The target is uridylate kinase from Dikarya: MSIDSKPVPKDISVIFVLGGPGVGKGTQCARMVKDYGFVHLSAGDLLRAEQNRKGSEFGELIKKYIAEGLIVPQEITIQLLKNAILEHYYTKETSKQSKKFLVDGFPRKMDQAITFEKEITPSKVVLFFDCSEDIMLTRLMERAKTSGREDDNIESIKKRFKTFVETSMPVVEYFEKMDKVVKIDCAKSVDEVYEEVKAALKNYE

The starting nanobody, numbered sequentially along its chain, is: QLQLVESGGGLVQAGGSMRLSCAASRNIKDYAMGWHRQAPGKQRELVAKIVVGFTQYADSVKGRFTISRDNTKNTVYLQMNSLKVEDTAVYYCAAVEHASTERYWGQGTQVTVSS

The predicted pose of the binder on its target:
Amino acid sequence: MSIDSKPVPKDISVIFVLGGPGVGKGTQCARMVKDYGFVHLSAGDLLRAEQNRKGSEFGELIKKYIAEGLIVPQEITIQLLKNAILEHYYTKETSKQSKKFLVDGFPRKMDQAITFEKEITPSKVVLFFDCSEDIMLTRLMERAKTSGREDDNIESIKKRFKTFVETSMPVVEYFEKMDKVVKIDCAKSVDEVYEEVKAALKNYE
Amino acid sequence: QLQLVESGGGLVQAGGSMRLSCAASRNIKDYAMGWHRQAPGKQRELVAKIVVGFTQYADSVKGRFTISRDNTKNTVYLQMNSLKVEDTAVYYCAAVEHASTERYWGQGTQVTVSS
């Protein structure tokens, strides 16, 4: 039985890490991995890896959606996340592997949220990195100078802001009604934002 | 069906401290717990919440207030230090069961901070 056919484990913890484009979620997640041992799954990174994988039946579709700032169909993104969770959980290389996952940049649309929680696992908490569009735009423009990512051009950035407001903010609001959202003010330096992250995590096991 | 009962409110001078307690009628392990307050003429606002050990505070209380929980006593606390007249309000305990939108409220406890 391949790892992809194994049952979804019930003893994992998933934290959704949400925020508009350019809030610095990836940087904060990397620090959390280092300091707390989370497994970081970036939906954006998984999609970019799949678009470049030889033999991918979805590579061109993913490439088009990312370049246009559109949300990739949920079936693709959820399968990539599930595969990554199963690969990490069922590997025989570690008896101490973390069962705590940071799922970064997902869910970005209500269908993704509903389907993932039903088919994989309900999230434990949602970390929402909250800052203004001006700050997000500034940070994205600085990243575009060095990243080489296809979705870091001005047209893609504007589309990503529109998509975030129209489809991803309802997801945040949905989880807010469940009191699952913990907001982190990201209108500060990277170090100051991380101090707030650490303060929020102080009693997390 | 979950019942929440706040206690510990009262009159305190500015600069003083006070601890509020919220006793739950059953196990609160799987609940998001929080404190809200409503000052005269204002809307009820979040003061602090704790979700799976993650905490969030209103900007106006950061560094002064601490939320904590004791699951063995089914109790949530709000430690309030360096109290200001602006903290005067009725304080409400709130609970939401994991993966639910149903919110339970206590009846509230008055906190009055005198100058």

All structures here are computer models, and the binding effects are predicted from them rather than measured.

The first design swaps phenylalanine 54 to valine in the binder's CDR2 and is predicted to improve binding. Phenylalanine lies against a hydrophobic patch formed by the target's Ile15, Val125, Leu127, Ala200, Leu201 and Tyr204. Valine no longer reaches Ile15 or Leu127, but keeps the rest and adds target Val182, which suggests that a compact side chain fits more comfortably. This design becomes the parent sequence.

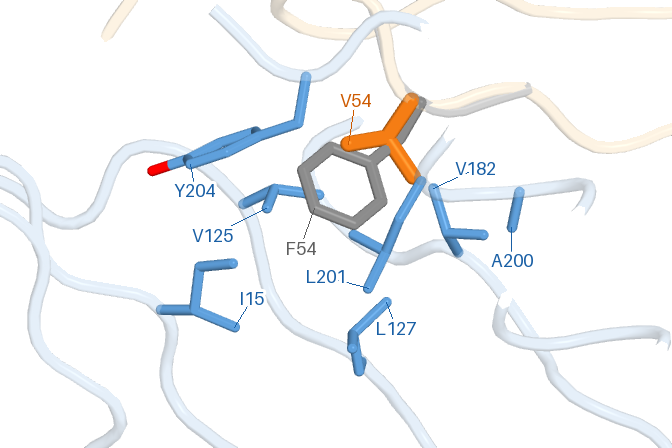
Phenylalanine 54 (gray) to valine (orange), with target residues including Val125, Val182 and Tyr204 in blue. Only one of the repeated predictions is pictured each time, with dashes for its possible hydrogen bonds; the text follows the consensus of the predictions, so the two can differ.

In CDR3, valine 96 to phenylalanine is predicted to destabilize the complex. The ring keeps valine's contacts with target Met178 and Asp179 and extends to Lys177. The binder's His98 gains contact with Met178, while its Thr101 loses Lys177. These mixed changes offer no clear cause, and Val96 stays.

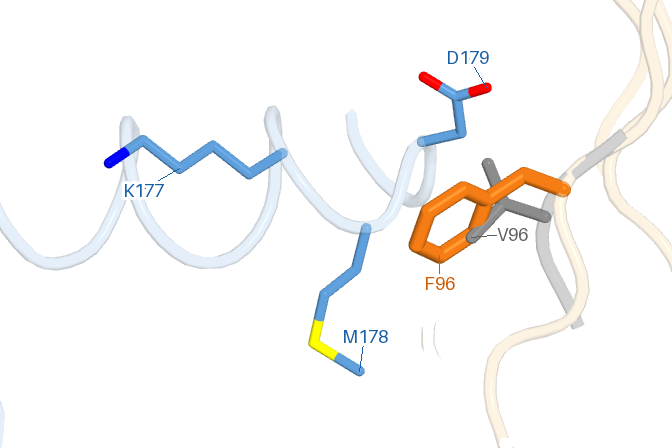
Valine 96 to phenylalanine, beside target Lys177, Met178 and Asp179.

Swapping valine 52 to alanine in CDR2 is predicted to stabilize the complex. Alanine still rests against target Lys124 and Tyr204, and its backbone now hydrogen-bonds to that of target Glu205. Removing the branched side chain may let the two main chains approach. Ala52 joins the parent sequence.

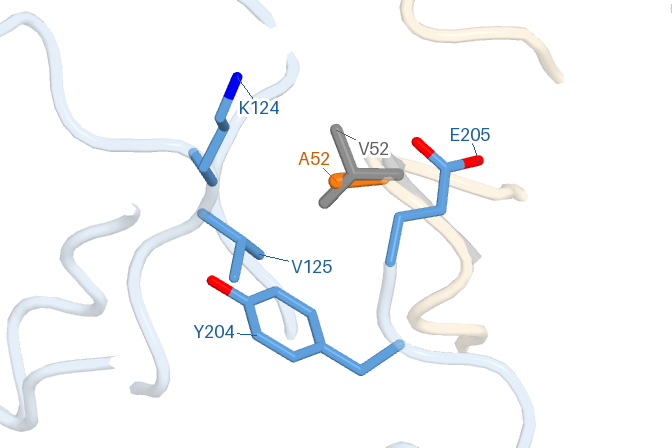
Valine 52 to alanine, with target Lys124, Tyr204 and Glu205.

Next door, glycine 53 to valine is predicted to impair binding severely. Glycine only grazes target Ala200, Asn203, Tyr204 and Glu205. Valine settles against Asn203 and Tyr204, but the backbone bond from binder Ala52 to Glu205 disappears. The loop may need glycine's flexibility or small size, and the swap is dropped.

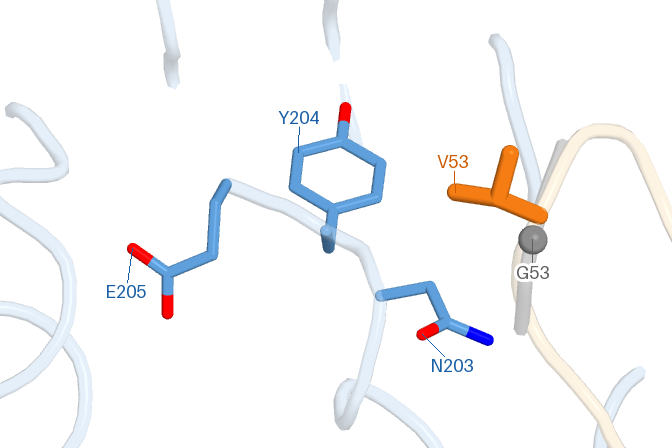
Glycine 53 to valine, near target Asn203, Tyr204 and Glu205.

Alanine 52 to histidine is predicted to leave binding essentially unchanged. Histidine keeps the contact with target Lys124 and the backbone bond to Glu205. It gains a further hydrogen bond to Glu205 but loses target Tyr204, and the two effects may cancel. The parent sequence retains alanine.

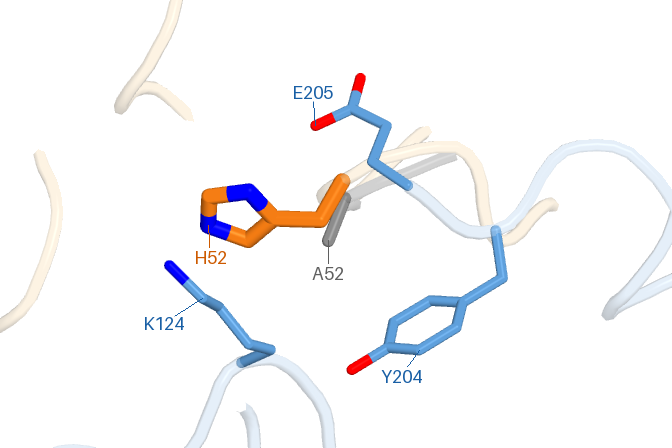
Alanine 52 to histidine, with target Lys124, Tyr204 and Glu205.

A design with threonine 55 to serine, also in CDR2, is predicted to impair binding. Both residues make the same main-chain hydrogen bond with target Ala200, so the contacts do not explain the loss. Threonine's branching may help keep the backbone extended, and Thr55 is kept.

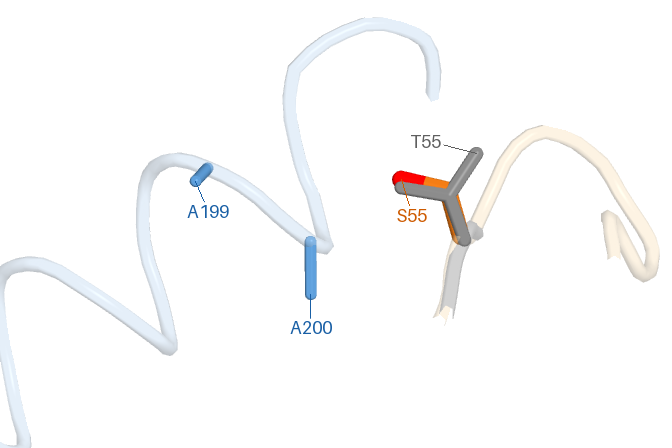
Threonine 55 to serine, beside target Ala199 and Ala200.

Valine 54 to isoleucine is predicted to destabilize the complex greatly. Isoleucine touches everything valine does, plus target Leu127. A wider reach need not mean a better fit: even one extra carbon may crowd this patch. Valine remains.

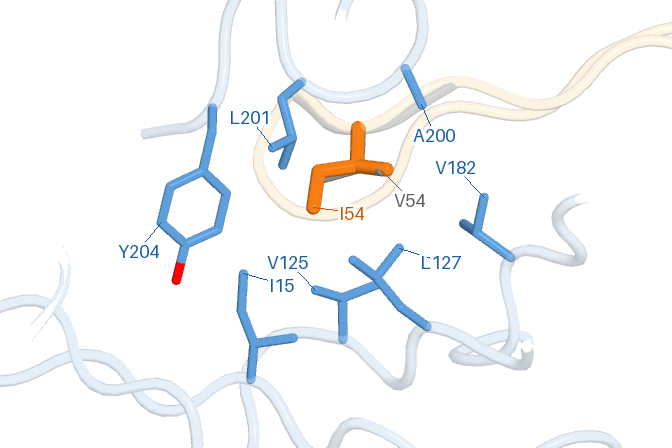
Valine 54 to isoleucine, among target Val125, Leu127, Val182 and Leu201.

Reverting valine 54 to phenylalanine, now with Ala52 present, is predicted to impair binding sharply. The ring adds target Ile15 and Leu127 to valine's contacts, but binder Ala52 loses its backbone bond to target Glu205. The bulk plausibly displaces the neighboring part of the loop, and the parent sequence stands.

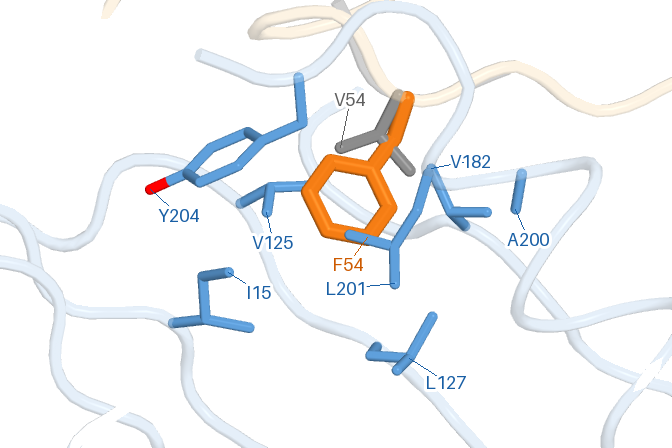
Valine 54 to phenylalanine, with target Ile15, Val125, Leu127 and Tyr204.

With glycine 53 to leucine, the prediction is a strongly destabilized complex. Leucine leans only on target Asn203, and the bond between binder Ala52 and target Glu205 breaks, as it does with valine here. Two differently shaped side chains sharing this defect suggest that the position has little tolerance for bulk. Gly53 stays.

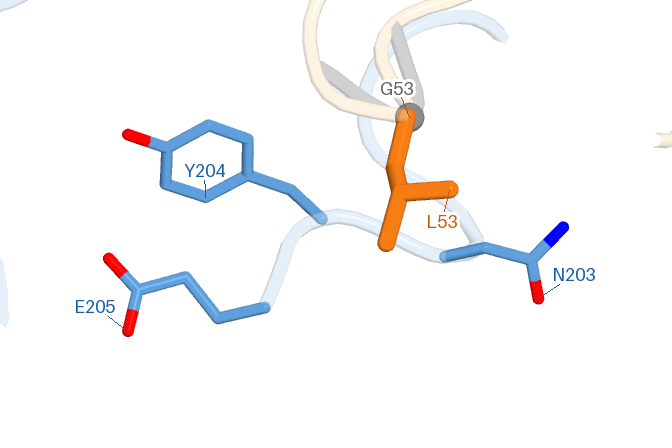
Glycine 53 to leucine, near target Asn203, Tyr204 and Glu205.

Swapping valine 54 to threonine is predicted to impair binding heavily. This design cannot be placed reliably on the target, so its contacts are unknown. Threonine resembles valine in shape but replaces a methyl with a hydroxyl, which is probably costly to bury against target Val125, Val182 and Leu201. The swap is not kept.

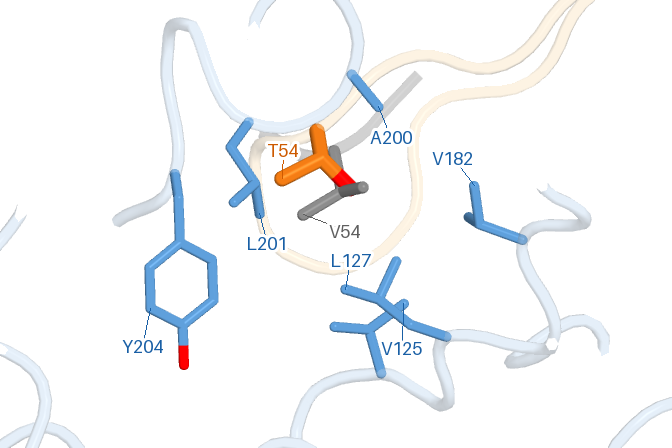
Valine 54 to threonine, overlaid on the parent's pose, with target Val125, Val182 and Leu201.

In CDR1, alanine 32 to serine is predicted to improve binding. Serine preserves alanine's contact with target Asp179 and adds hydrogen bonds to the backbone of Met178 and Asp179. Nearby, binder Lys49 gains contact with target Val182, and binder Val51 and His98 with target Lys180, though His98 leaves target Pro122. The hydroxyl likely helps because polar partners lie within reach. Ser32 is carried forward.

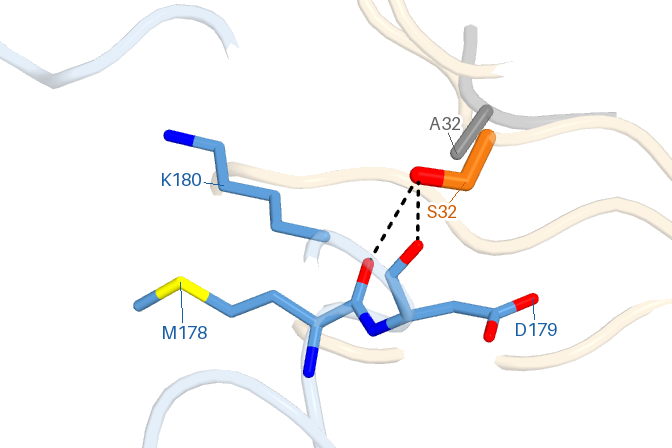
Alanine 32 to serine, beside target Met178, Asp179 and Lys180.

Arginine 103 to lysine in CDR3 is predicted to destabilize the complex substantially. Arginine forms a salt bridge with target Asp179, which lysine scarcely reaches, and binder Ser32 loses its bond to target Met178. Positive charge alone seems insufficient without arginine's length and broad guanidinium group. The parent sequence keeps Arg103.

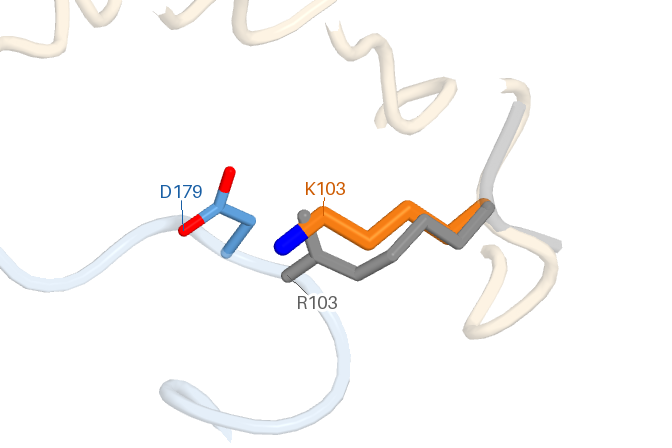
Arginine 103 to lysine, with target Asp179.

The opposite exchange in CDR2, lysine 49 to arginine, is predicted to impair binding greatly. Lysine makes a salt bridge with target Asp179, hydrogen-bonds to the backbone of Val181 and touches Val182. Arginine keeps both polar links and adds a salt bridge to target Glu176, but gives up Val182. Binder Ser32 also loses its bond to target Met178, and binder His98 its contact with target Lys180. The larger group may disturb its neighbors, and lysine is retained.

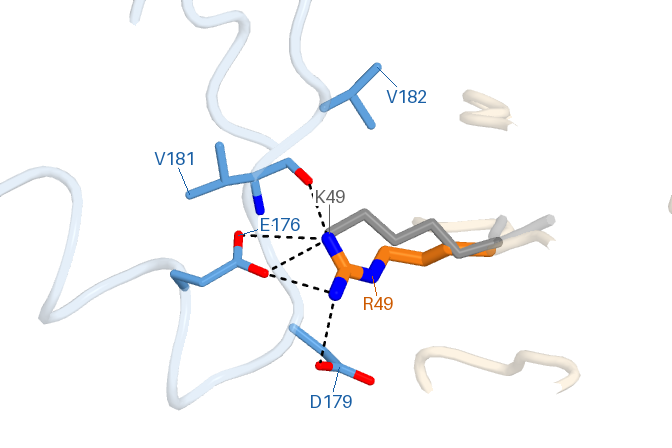
Lysine 49 to arginine, among target Glu176, Asp179, Val181 and Val182.

Changing lysine 49 to threonine is predicted to destabilize the complex severely. The short, neutral side chain still touches target Asp179, but forms neither the salt bridge nor the bond to target Val181. Binder Gln56 also stops resting against target Lys183. Lysine's reach and charge both appear to matter, and it stays.

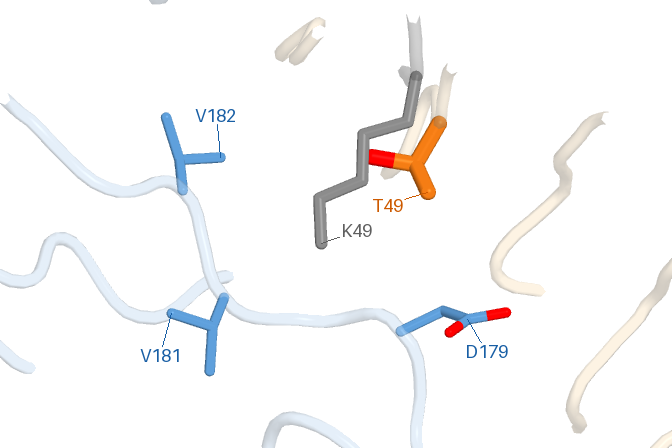
Lysine 49 to threonine, with target Asp179, Val181 and Val182.

Valine 54 to phenylalanine, this time in the parent sequence carrying Ser32, is predicted to impair binding strongly. The ring reaches target Ile15 and Leu127 at the expense of Val182. The hydrogen bonds from binder Ala52 to target Glu205 and from binder Ser32 to target Met178 both vanish, suggesting that bulk here shifts contacts across the interface. The swap is set aside.

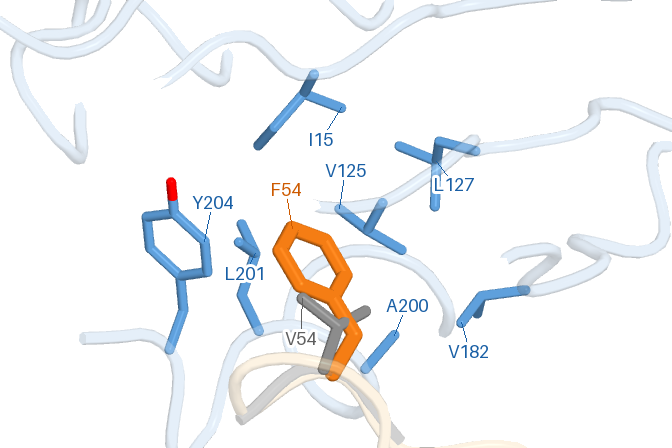
Valine 54 to phenylalanine, with target Ile15, Leu127, Val182 and Tyr204.

The best design combines phenylalanine 54 to valine, valine 52 to alanine and alanine 32 to serine, and is predicted to bind far better than the start: QLQLVESGGGLVQAGGSMRLSCAASRNIKDYSMGWHRQAPGKQRELVAKIVAGVTQYADSVKGRFTISRDNTKNTVYLQMNSLKVEDTAVYYCAAVEHASTERYWGQGTQVTVSS

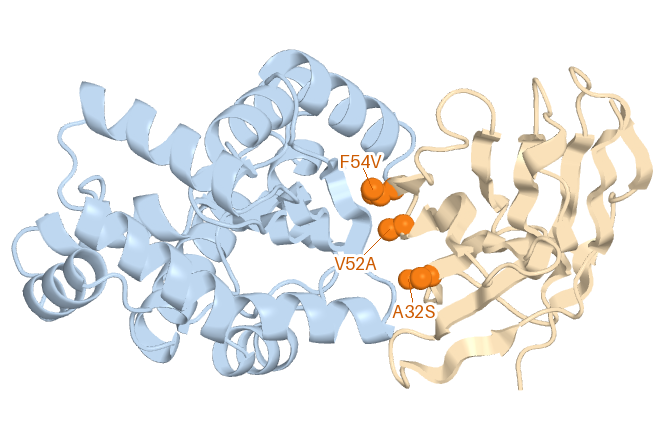
The final complex, with the target pale blue, the binder pale orange and the side chains that differ from the start as orange spheres.

Against this target, the predictions favor a compact CDR2 on the hydrophobic patch around target Val125, Val182, Leu201 and Tyr204. Binder position 54 does best with small, nonpolar valine, 53 with glycine and 55 with threonine. Position 52 accepts alanine or histidine, both of which allow the backbone bond to target Glu205.

Around target Asp179, they favor precisely placed polar groups on the binder: a small hydrogen-bond donor at 32, lysine at 49 and arginine at 103, with valine preferred to an aromatic ring at 96. They argue against added bulk at 53 or 54, a hydroxyl at 54, and treating lysine and arginine as interchangeable. In these models, an extra contact is a poor trade when existing hydrogen bonds to the target's backbone are lost.